# Substitutions in a nanobody directed at ClpS

The target was the ATP-dependent Clp protease adapter protein ClpS from Actinomycetes.

Target sequence: MTQPTSSPAPSEEQTSAPSWRTVVHDDPINLMSYVAWVFESYFGFDAMTANRLMMEVHTRGRAVVSSGSREAMETDVQAMHTYGLLATIEGDS

Starting nanobody, numbered sequentially along the chain: QLQLVESGGGLVQAGGSMRLSCAASRNLGNALMGWHRQAPGKQRELVAKITAKRISYADSVKGRFTISRDNTKNTVYLQMNSLKVEDTAVYYCAALEVLEMQRYWGQGTQVTVSS

Predicted structure:
Amino acid sequence: MTQPTSSPAPSEEQTSAPSWRTVVHDDPINLMSYVAWVFESYFGFDAMTANRLMMEVHTRGRAVVSSGSREAMETDVQAMHTYGLLATIEGDS
Amino acid sequence: QLQLVESGGGLVQAGGSMRLSCAASRNLGNALMGWHRQAPGKQRELVAKITAKRISYADSVKGRFTISRDNTKNTVYLQMNSLKVEDTAVYYCAALEVLEMQRYWGQGTQVTVSS
Repeated sequence: MTQPTSSPAPSEEQTSAPSWRTVVHDDPINLMSYVAWVFESYFGFDAMTANRLMMEVHTRGRAVVSSGSREAMETDVQAMHTYGLLATIEGDS
Repeated sequence: QLQLVESGGGLVQAGGSMRLSCAASRNLGNALMGWHRQAPGKQRELVAKITAKRISYADSVKGRFTISRDNTKNTVYLQMNSLKVEDTAVYYCAALEVLEMQRYWGQGTQVTVSS
């Protein structure tokens, strides 16, 4: 909830903005270069960002690639599945 | 196997407007489509691109050019306003085929801006 008289320390309140997230998971089948390609092709990330997110998937097992409404994130997850990536929706807390 | 057909190029006076169209031979979903251009003696450069989530423009065309997409027609458009002589180039449509990791190009359409 946004307050009219905002606090001067907004960075610690990053979780106050409710949203859903699309999470791509590591998988044993897809090449790292293909994963980065999908991130550029569907989400429109530049090469540096697409590679960073791909490395996060590879090294940490998962990466958040999108956030927004539940419906928009379900659409993004479906697109990832169409491209053969493992993806889930993650609800807001 | 994917074909891209550009149309709409030609001669226009500086300050004028022109709209380019590029029709893809099949549905690409919301994967990247865009426009590049190549002026005489220069390398091909990105002008604009559109994906499911983002639209991007080269700095030299921001505020003057607008990319848009109609997925029911598999077509991307480039509306070019306030044209300058420096915009003279061959304009190429590009599209990505995601599953095959393949970029496809159209044959190009000439845009000539006269003073």

Every structure and every verdict on binding here came from computation, not measurement.

1. The first candidate made the substitutions E97D+R103L in the nanobody's CDR3, where both original residues only grazed target W37. The calculation strongly disfavored it, and the starting design remained the incumbent. No reliable pose emerged, so the contacts could not show which change did the damage.

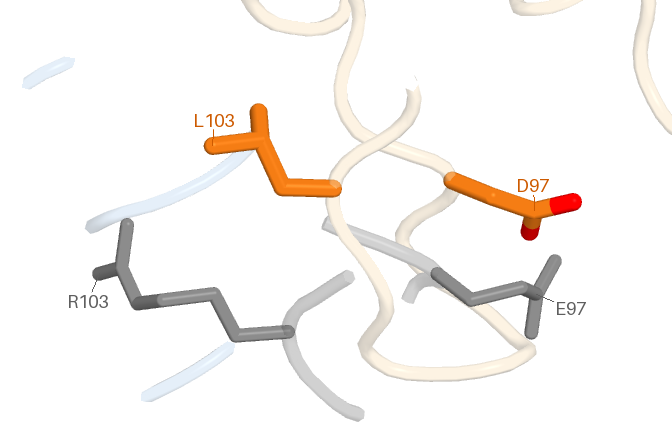
E97D+R103L, with old side chains in gray and new in orange; target residues, blue in other close-ups, are too distant to appear. These views use one predicted model apiece and draw its polar contacts as dashes; the description keeps to bonds found in a majority of the models.

2. Next came T51F+L96Q. In CDR2, T51 rested against target F43 and G44, while L96 in CDR3 lay on target W37 and S41. The pair was predicted to diminish binding sharply and was dropped. The complex could not be modelled with confidence. A phenyl ring may have been too bulky so near the target backbone, but neither substitution was tried alone.

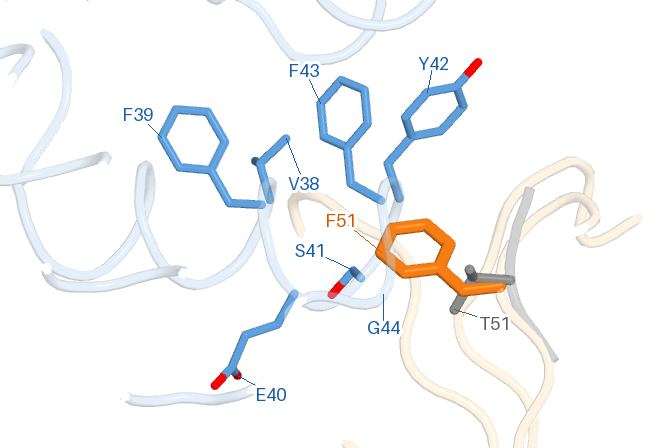
T51F laid onto the earlier design's pose, beside target residues V38 through G44.

3. N30F+R103L changed two peripheral residues: N30 in CDR1, which brushed target S41, and R103, which brushed target W37. This candidate was heavily disfavored by the calculation and yielded no trustworthy pose. It shared R103L with the first candidate, which cast suspicion on that leucine without isolating it.

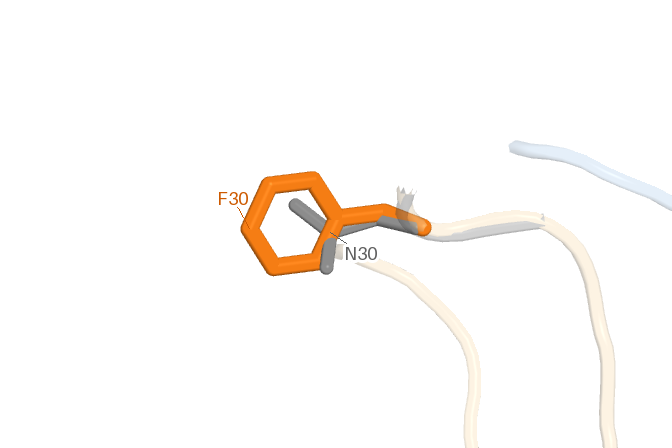
N30F, with no target residue near enough to be drawn.

4. In A31S+T51S, the CDR1 alanine had scarcely reached target S41, and the threonine had sat against target F43 and G44. The calculation favored the pair, and it became the incumbent. S31 remained marginal, but S51 hydrogen-bonded to the backbone of target Y42, F43 and G44, and binder R103 gained a salt bridge to target E40. Removing threonine's methyl group plausibly let the hydroxyl settle against the end of the target helix, where backbone groups lack their usual helical partners, although a contribution from S31 could not be excluded.

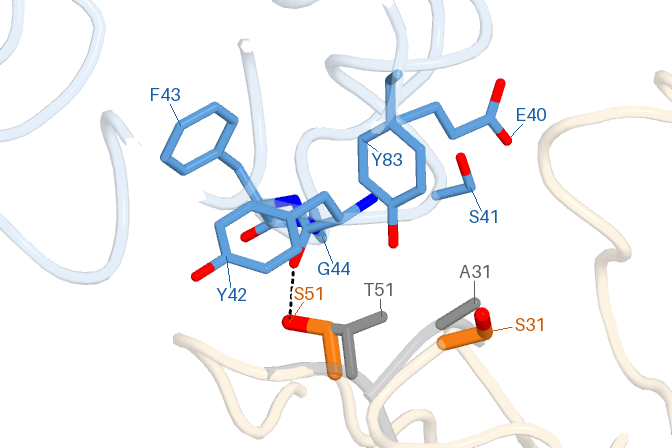
A31S+T51S, with target E40 through G44 and Y83.

5. L99F replaced a CDR3 leucine that leaned on target Y83. It was predicted to boost binding and was carried forward with S31 and S51. F99 kept the same partner, so the gain probably came from the broader, flatter surface that an aromatic ring offers a tyrosine.

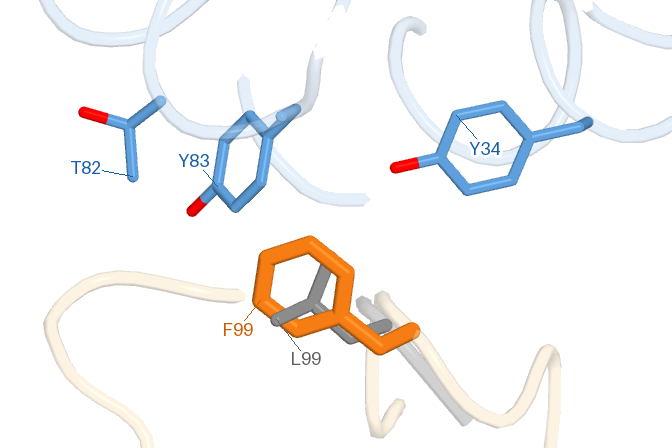
L99F near target Y34, T82 and Y83.

6. L96E put a carboxylate where leucine had touched target W37, E40 and S41. Predicted binding was essentially unchanged, and the incumbent stayed. E96 still lay against W37 and added a hydrogen bond to S41, but it brought its negative charge close to E40, whose salt bridge with binder R103 disappeared. The new bond and the electrostatic cost may have cancelled.

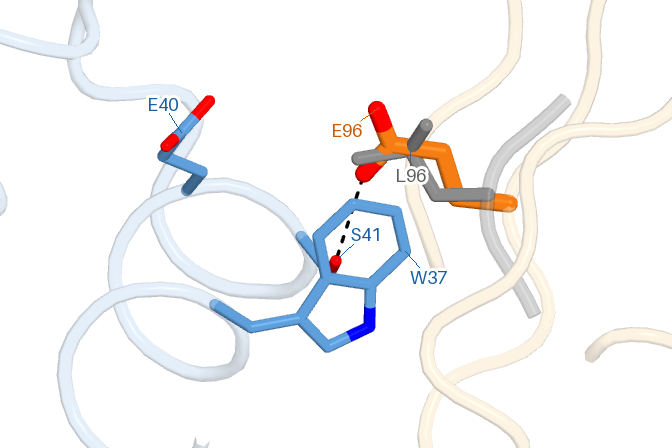
L96E among target W37, E40 and S41.

7. K53L+R54S removed two positive charges from CDR2. K53 had lain along target Y42 and F43 and formed a salt bridge with target D76, while R54 had hydrogen-bonded to the F43 backbone and touched target F45. The calculation disfavored this candidate by a wide margin. L53 now met target F43, F45 and S66, and S54 held no lasting contact. Binder S51 lost two backbone hydrogen bonds, and packing shifted in both other CDRs. The added hydrophobic contacts apparently could not replace the polar network.

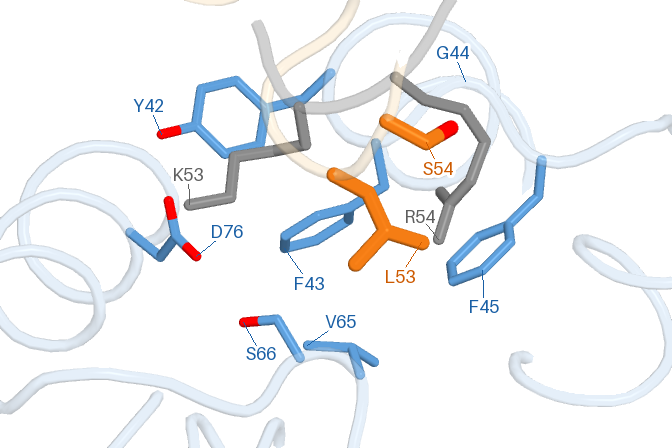
K53L+R54S, with target Y42 through F45, S66 and D76.

8. V98L lengthened a CDR3 residue that touched target Y83 and hydrogen-bonded through its backbone to target W37. The substitution was predicted to diminish binding, so valine stayed. L98 kept both interactions and also reached target S41. The contacts did not explain the loss, though the compact, beta-branched valine may have suited the loop's shape better.

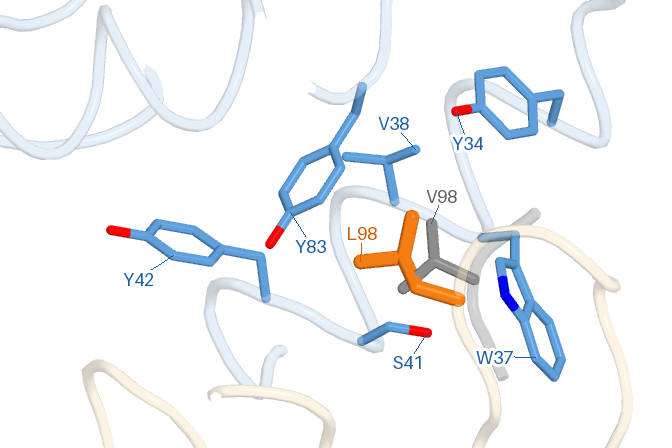
V98L, surrounded by target Y34, W37, V38, S41, Y42 and Y83.

9. K53G took away the side chain that spanned target Y42, F43 and D76. Predicted binding fell steeply. Glycine made no persistent contact, and binder S51 lost its hydrogen bond to the Y42 backbone. This single substitution pointed to the lysine as an anchor, probably because its hydrocarbon stem covered the aromatic rings while its charged tip paired with the aspartate.

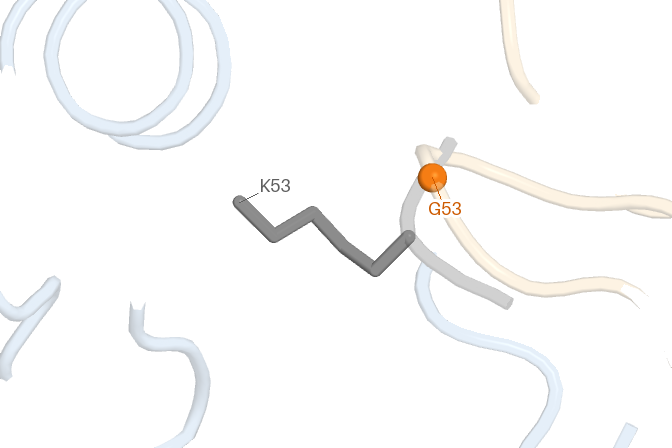
K53G, with the old binder laid onto the new pose and no target residue close enough to draw.

10. R54K+R103N exchanged two arginines, the first engaged with the target's F43 backbone and F45, the second salt-bridged to target E40. The result was strongly disfavored by the calculation. K54 merely rested on target G44, N103 hardly reached target W37, and binder S51 lost its bond to the G44 backbone. Giving up polar interactions in two loops at once may have been responsible, but the blame could not be divided.

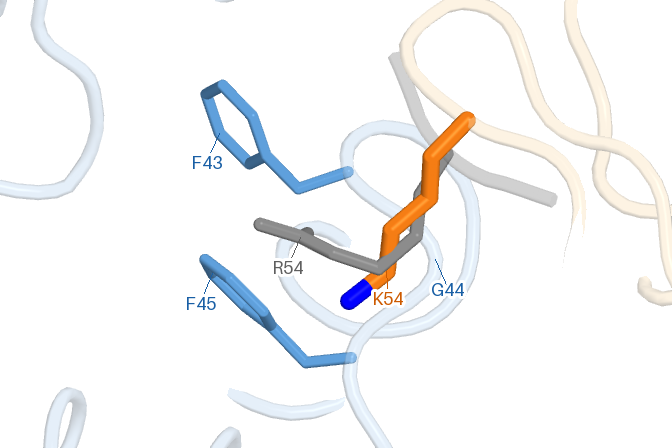
R54K beside target F43, G44 and F45.

11. K53I+V98W altered the lysine that met target Y42, F43 and D76, together with the valine that met target W37 and Y83. It was predicted to diminish binding greatly, and no dependable pose was found. Isoleucine could not form the salt bridge, and tryptophan was far larger than the leucine already disfavored at 98, so either might have contributed.

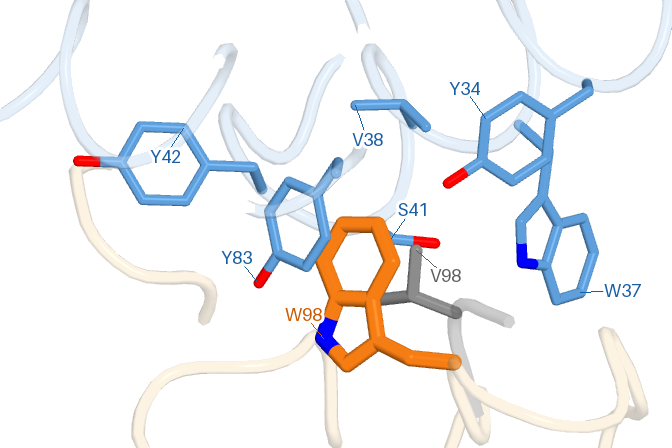
V98W laid onto the earlier design's pose, among target Y34, W37, V38, S41, Y42 and Y83.

12. F99P placed proline where the phenyl ring lay against target Y83. The calculation disfavored it. P99 had no stable partner, and a new contact between binder V98 and target Y34 did not compensate. Lost packing on Y83 was the likely cause, perhaps compounded by proline's constraint on the loop.

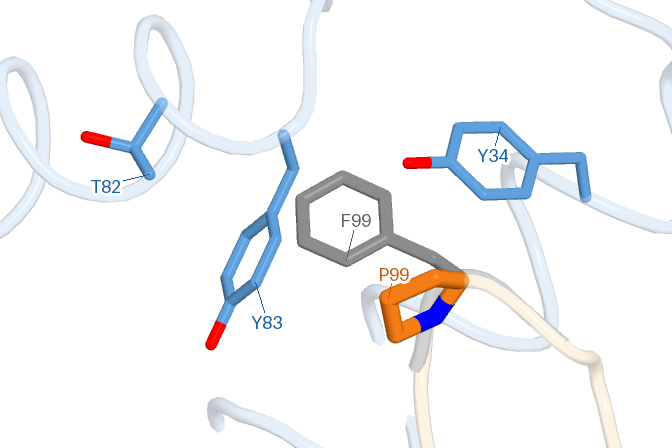
F99P, with target Y34, T82 and Y83.

13. K53R kept the positive charge at the position that touched target Y42 and F43 and paired with target D76. Binding was predicted to diminish, and lysine was retained. R53 preserved the salt bridge and the F43 contact and added a hydrogen bond to the backbone of target A72. However, it left Y42, and binder S51 lost its bond to that residue too. Charge alone seemed insufficient; lysine's slimmer shape probably mattered as well.

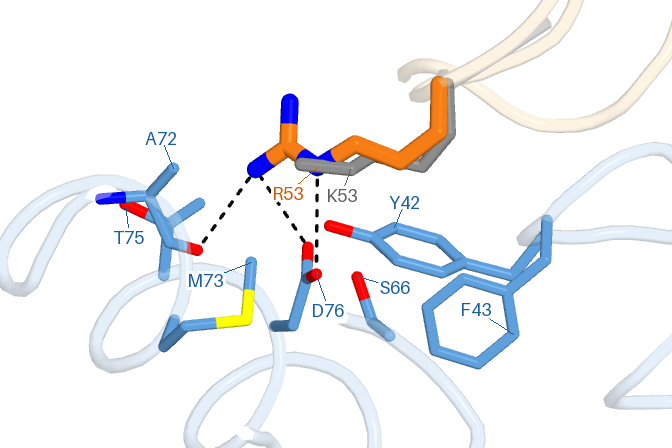
K53R near target Y42, F43, A72 and D76.

14. L96N+R103K replaced the leucine lying on target W37, E40 and S41 and the arginine paired with E40. This candidate was favored by the calculation and took over as the incumbent. N96 stayed against W37 and hydrogen-bonded to S41, while K103 gave up the salt bridge and only skimmed W37. Asparagine plausibly supplied the bond seen with glutamate without the charge repulsion, although the two substitutions were not separated.

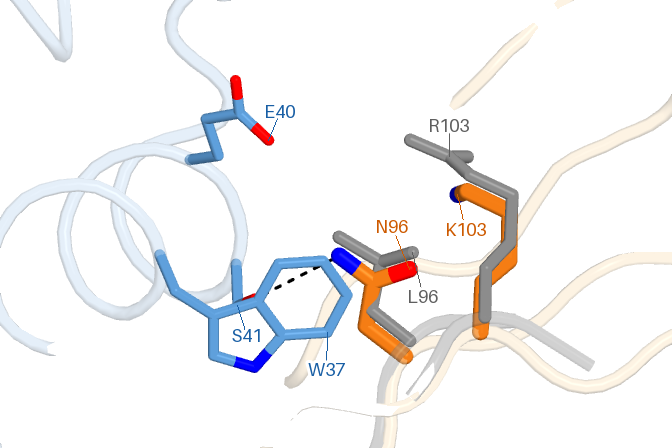
L96N+R103K, with target W37, E40 and S41.

15. S31V+R54W changed a serine at the fringe of target S41 and the arginine that bonded to the target's F43 backbone while covering F43, G44 and F45. The calculation showed no clear preference, so the incumbent held. V31 and W54 made only glancing contacts. In the binder, S51 lost two hydrogen bonds and K53 left target Y42, while N96 gained packing on S41. The contacts did not explain why so many losses cost so little.

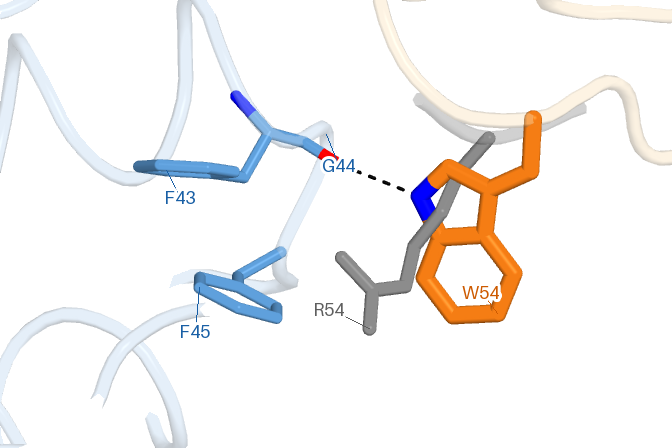
R54W next to target F43, G44 and F45.

16. V98I+F99L altered two neighbors on target Y83, of which the valine also touched target Y34 and bonded to target W37. Predicted binding held about level, and the pair was not adopted. Both new residues still met Y83. I98 kept the backbone bond and traded Y34 for target S41 and Y42. Since phenylalanine had earlier outperformed leucine at 99, the beta-branched isoleucine may have offset that reversal.

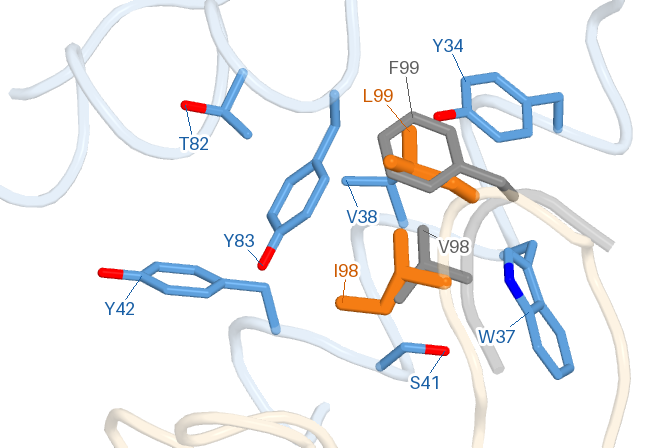
V98I+F99L, with target Y34, W37, S41, Y42 and Y83.

17. N30S+V98N combined a change at the edge of target S41 with a polar replacement for the valine contacting target Y34, W37 and Y83. The calculation disfavored the combination. S30 stayed peripheral. N98 touched and hydrogen-bonded to Y83 but lost Y34 and the backbone bond to W37, and binder F99 came away from Y83. These changes suggested that an amide was a poor match for this aromatic patch, though it was not tested alone.

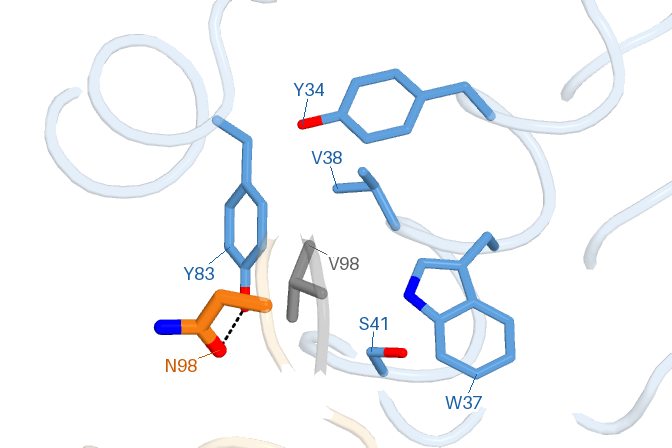
V98N among target Y34, W37, V38, S41 and Y83.

18. N30Y+L32I lay in CDR1, where N30 grazed target S41 and L32 both pressed against it and shared a backbone-to-backbone hydrogen bond with it. The pair was predicted neither to boost nor to diminish binding appreciably, and the incumbent remained. Y30 stayed marginal and I32 reproduced both interactions, as might be expected for a main-chain bond and a side chain of equal size.

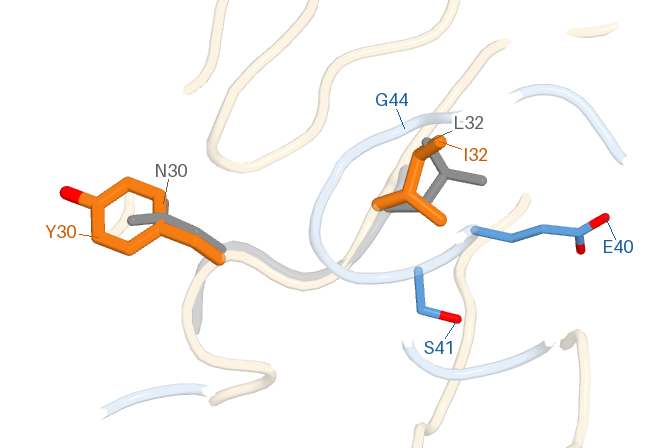
N30Y+L32I, with target E40, S41 and G44.

19. M101S shortened a CDR3 methionine that stretched across target S33, Y34 and W37. The calculation rated it about even with the incumbent, and methionine was kept. S101 retained only the W37 contact, which suggested that reaching S33 and Y34 added little.

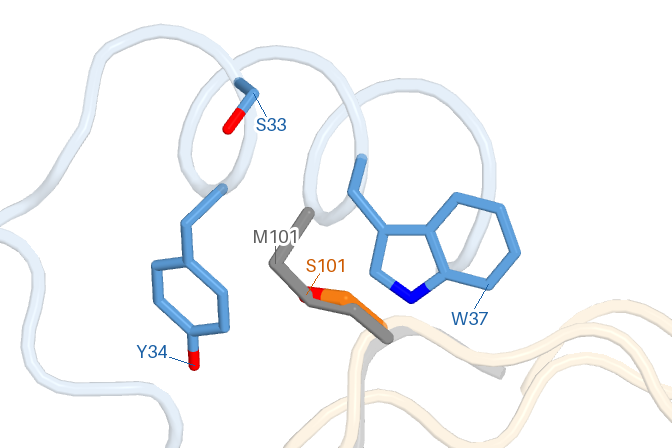
M101S beside target S33, Y34 and W37.

The best design overall was candidate 14, which carried A31S+T51S+L96N+L99F+R103K. The calculation favored it strongly over the starting nanobody, and its interface was predicted with confidence.

Final sequence: QLQLVESGGGLVQAGGSMRLSCAASRNLGNSLMGWHRQAPGKQRELVAKISAKRISYADSVKGRFTISRDNTKNTVYLQMNSLKVEDTAVYYCAANEVFEMQKYWGQGTQVTVSS

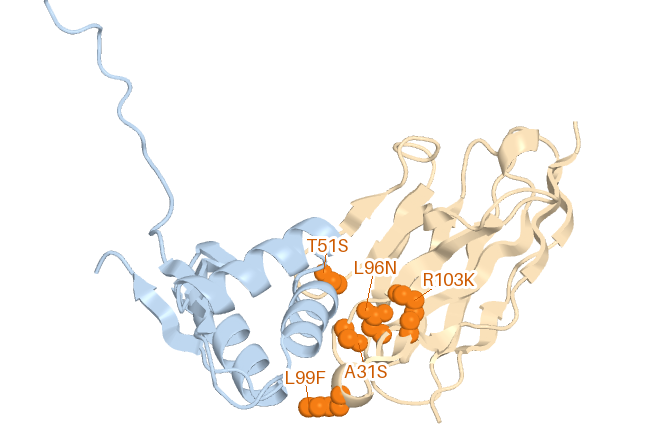
The whole final complex, with the target in pale blue, the binder in pale orange and side chains that differ from the start as orange spheres.

The predictions favored a binder that gripped the target helix around W37 to F43 and the loop just beyond it. In CDR2, they preferred a small hydroxyl at 51 against the backbone of target Y42 to G44, and specifically lysine at 53, crossing target Y42 and F43 to reach D76. Binder L32 and A52 supplied main-chain hydrogen bonds to target S41 and Y42, respectively. Binder R54 covered the loop, though tryptophan was tolerated there in one pairing.

In CDR3, the favored pattern was a neutral amide at 96 facing target S41, a compact, beta-branched hydrophobic residue at 98, and an aromatic ring at 99 on target Y83. The evidence for S51 and N96 came from paired substitutions. Binder positions 30, 31 and 101 allowed some latitude, and the salt bridge to target E40 appeared dispensable.

The predictions argued against replacing K53, against leucine at 98 and against proline at 99. Less certainly, because other changes accompanied them, they also disfavored phenylalanine at 51, serine or lysine at 54, tryptophan or asparagine at 98, and an uncharged residue at 103.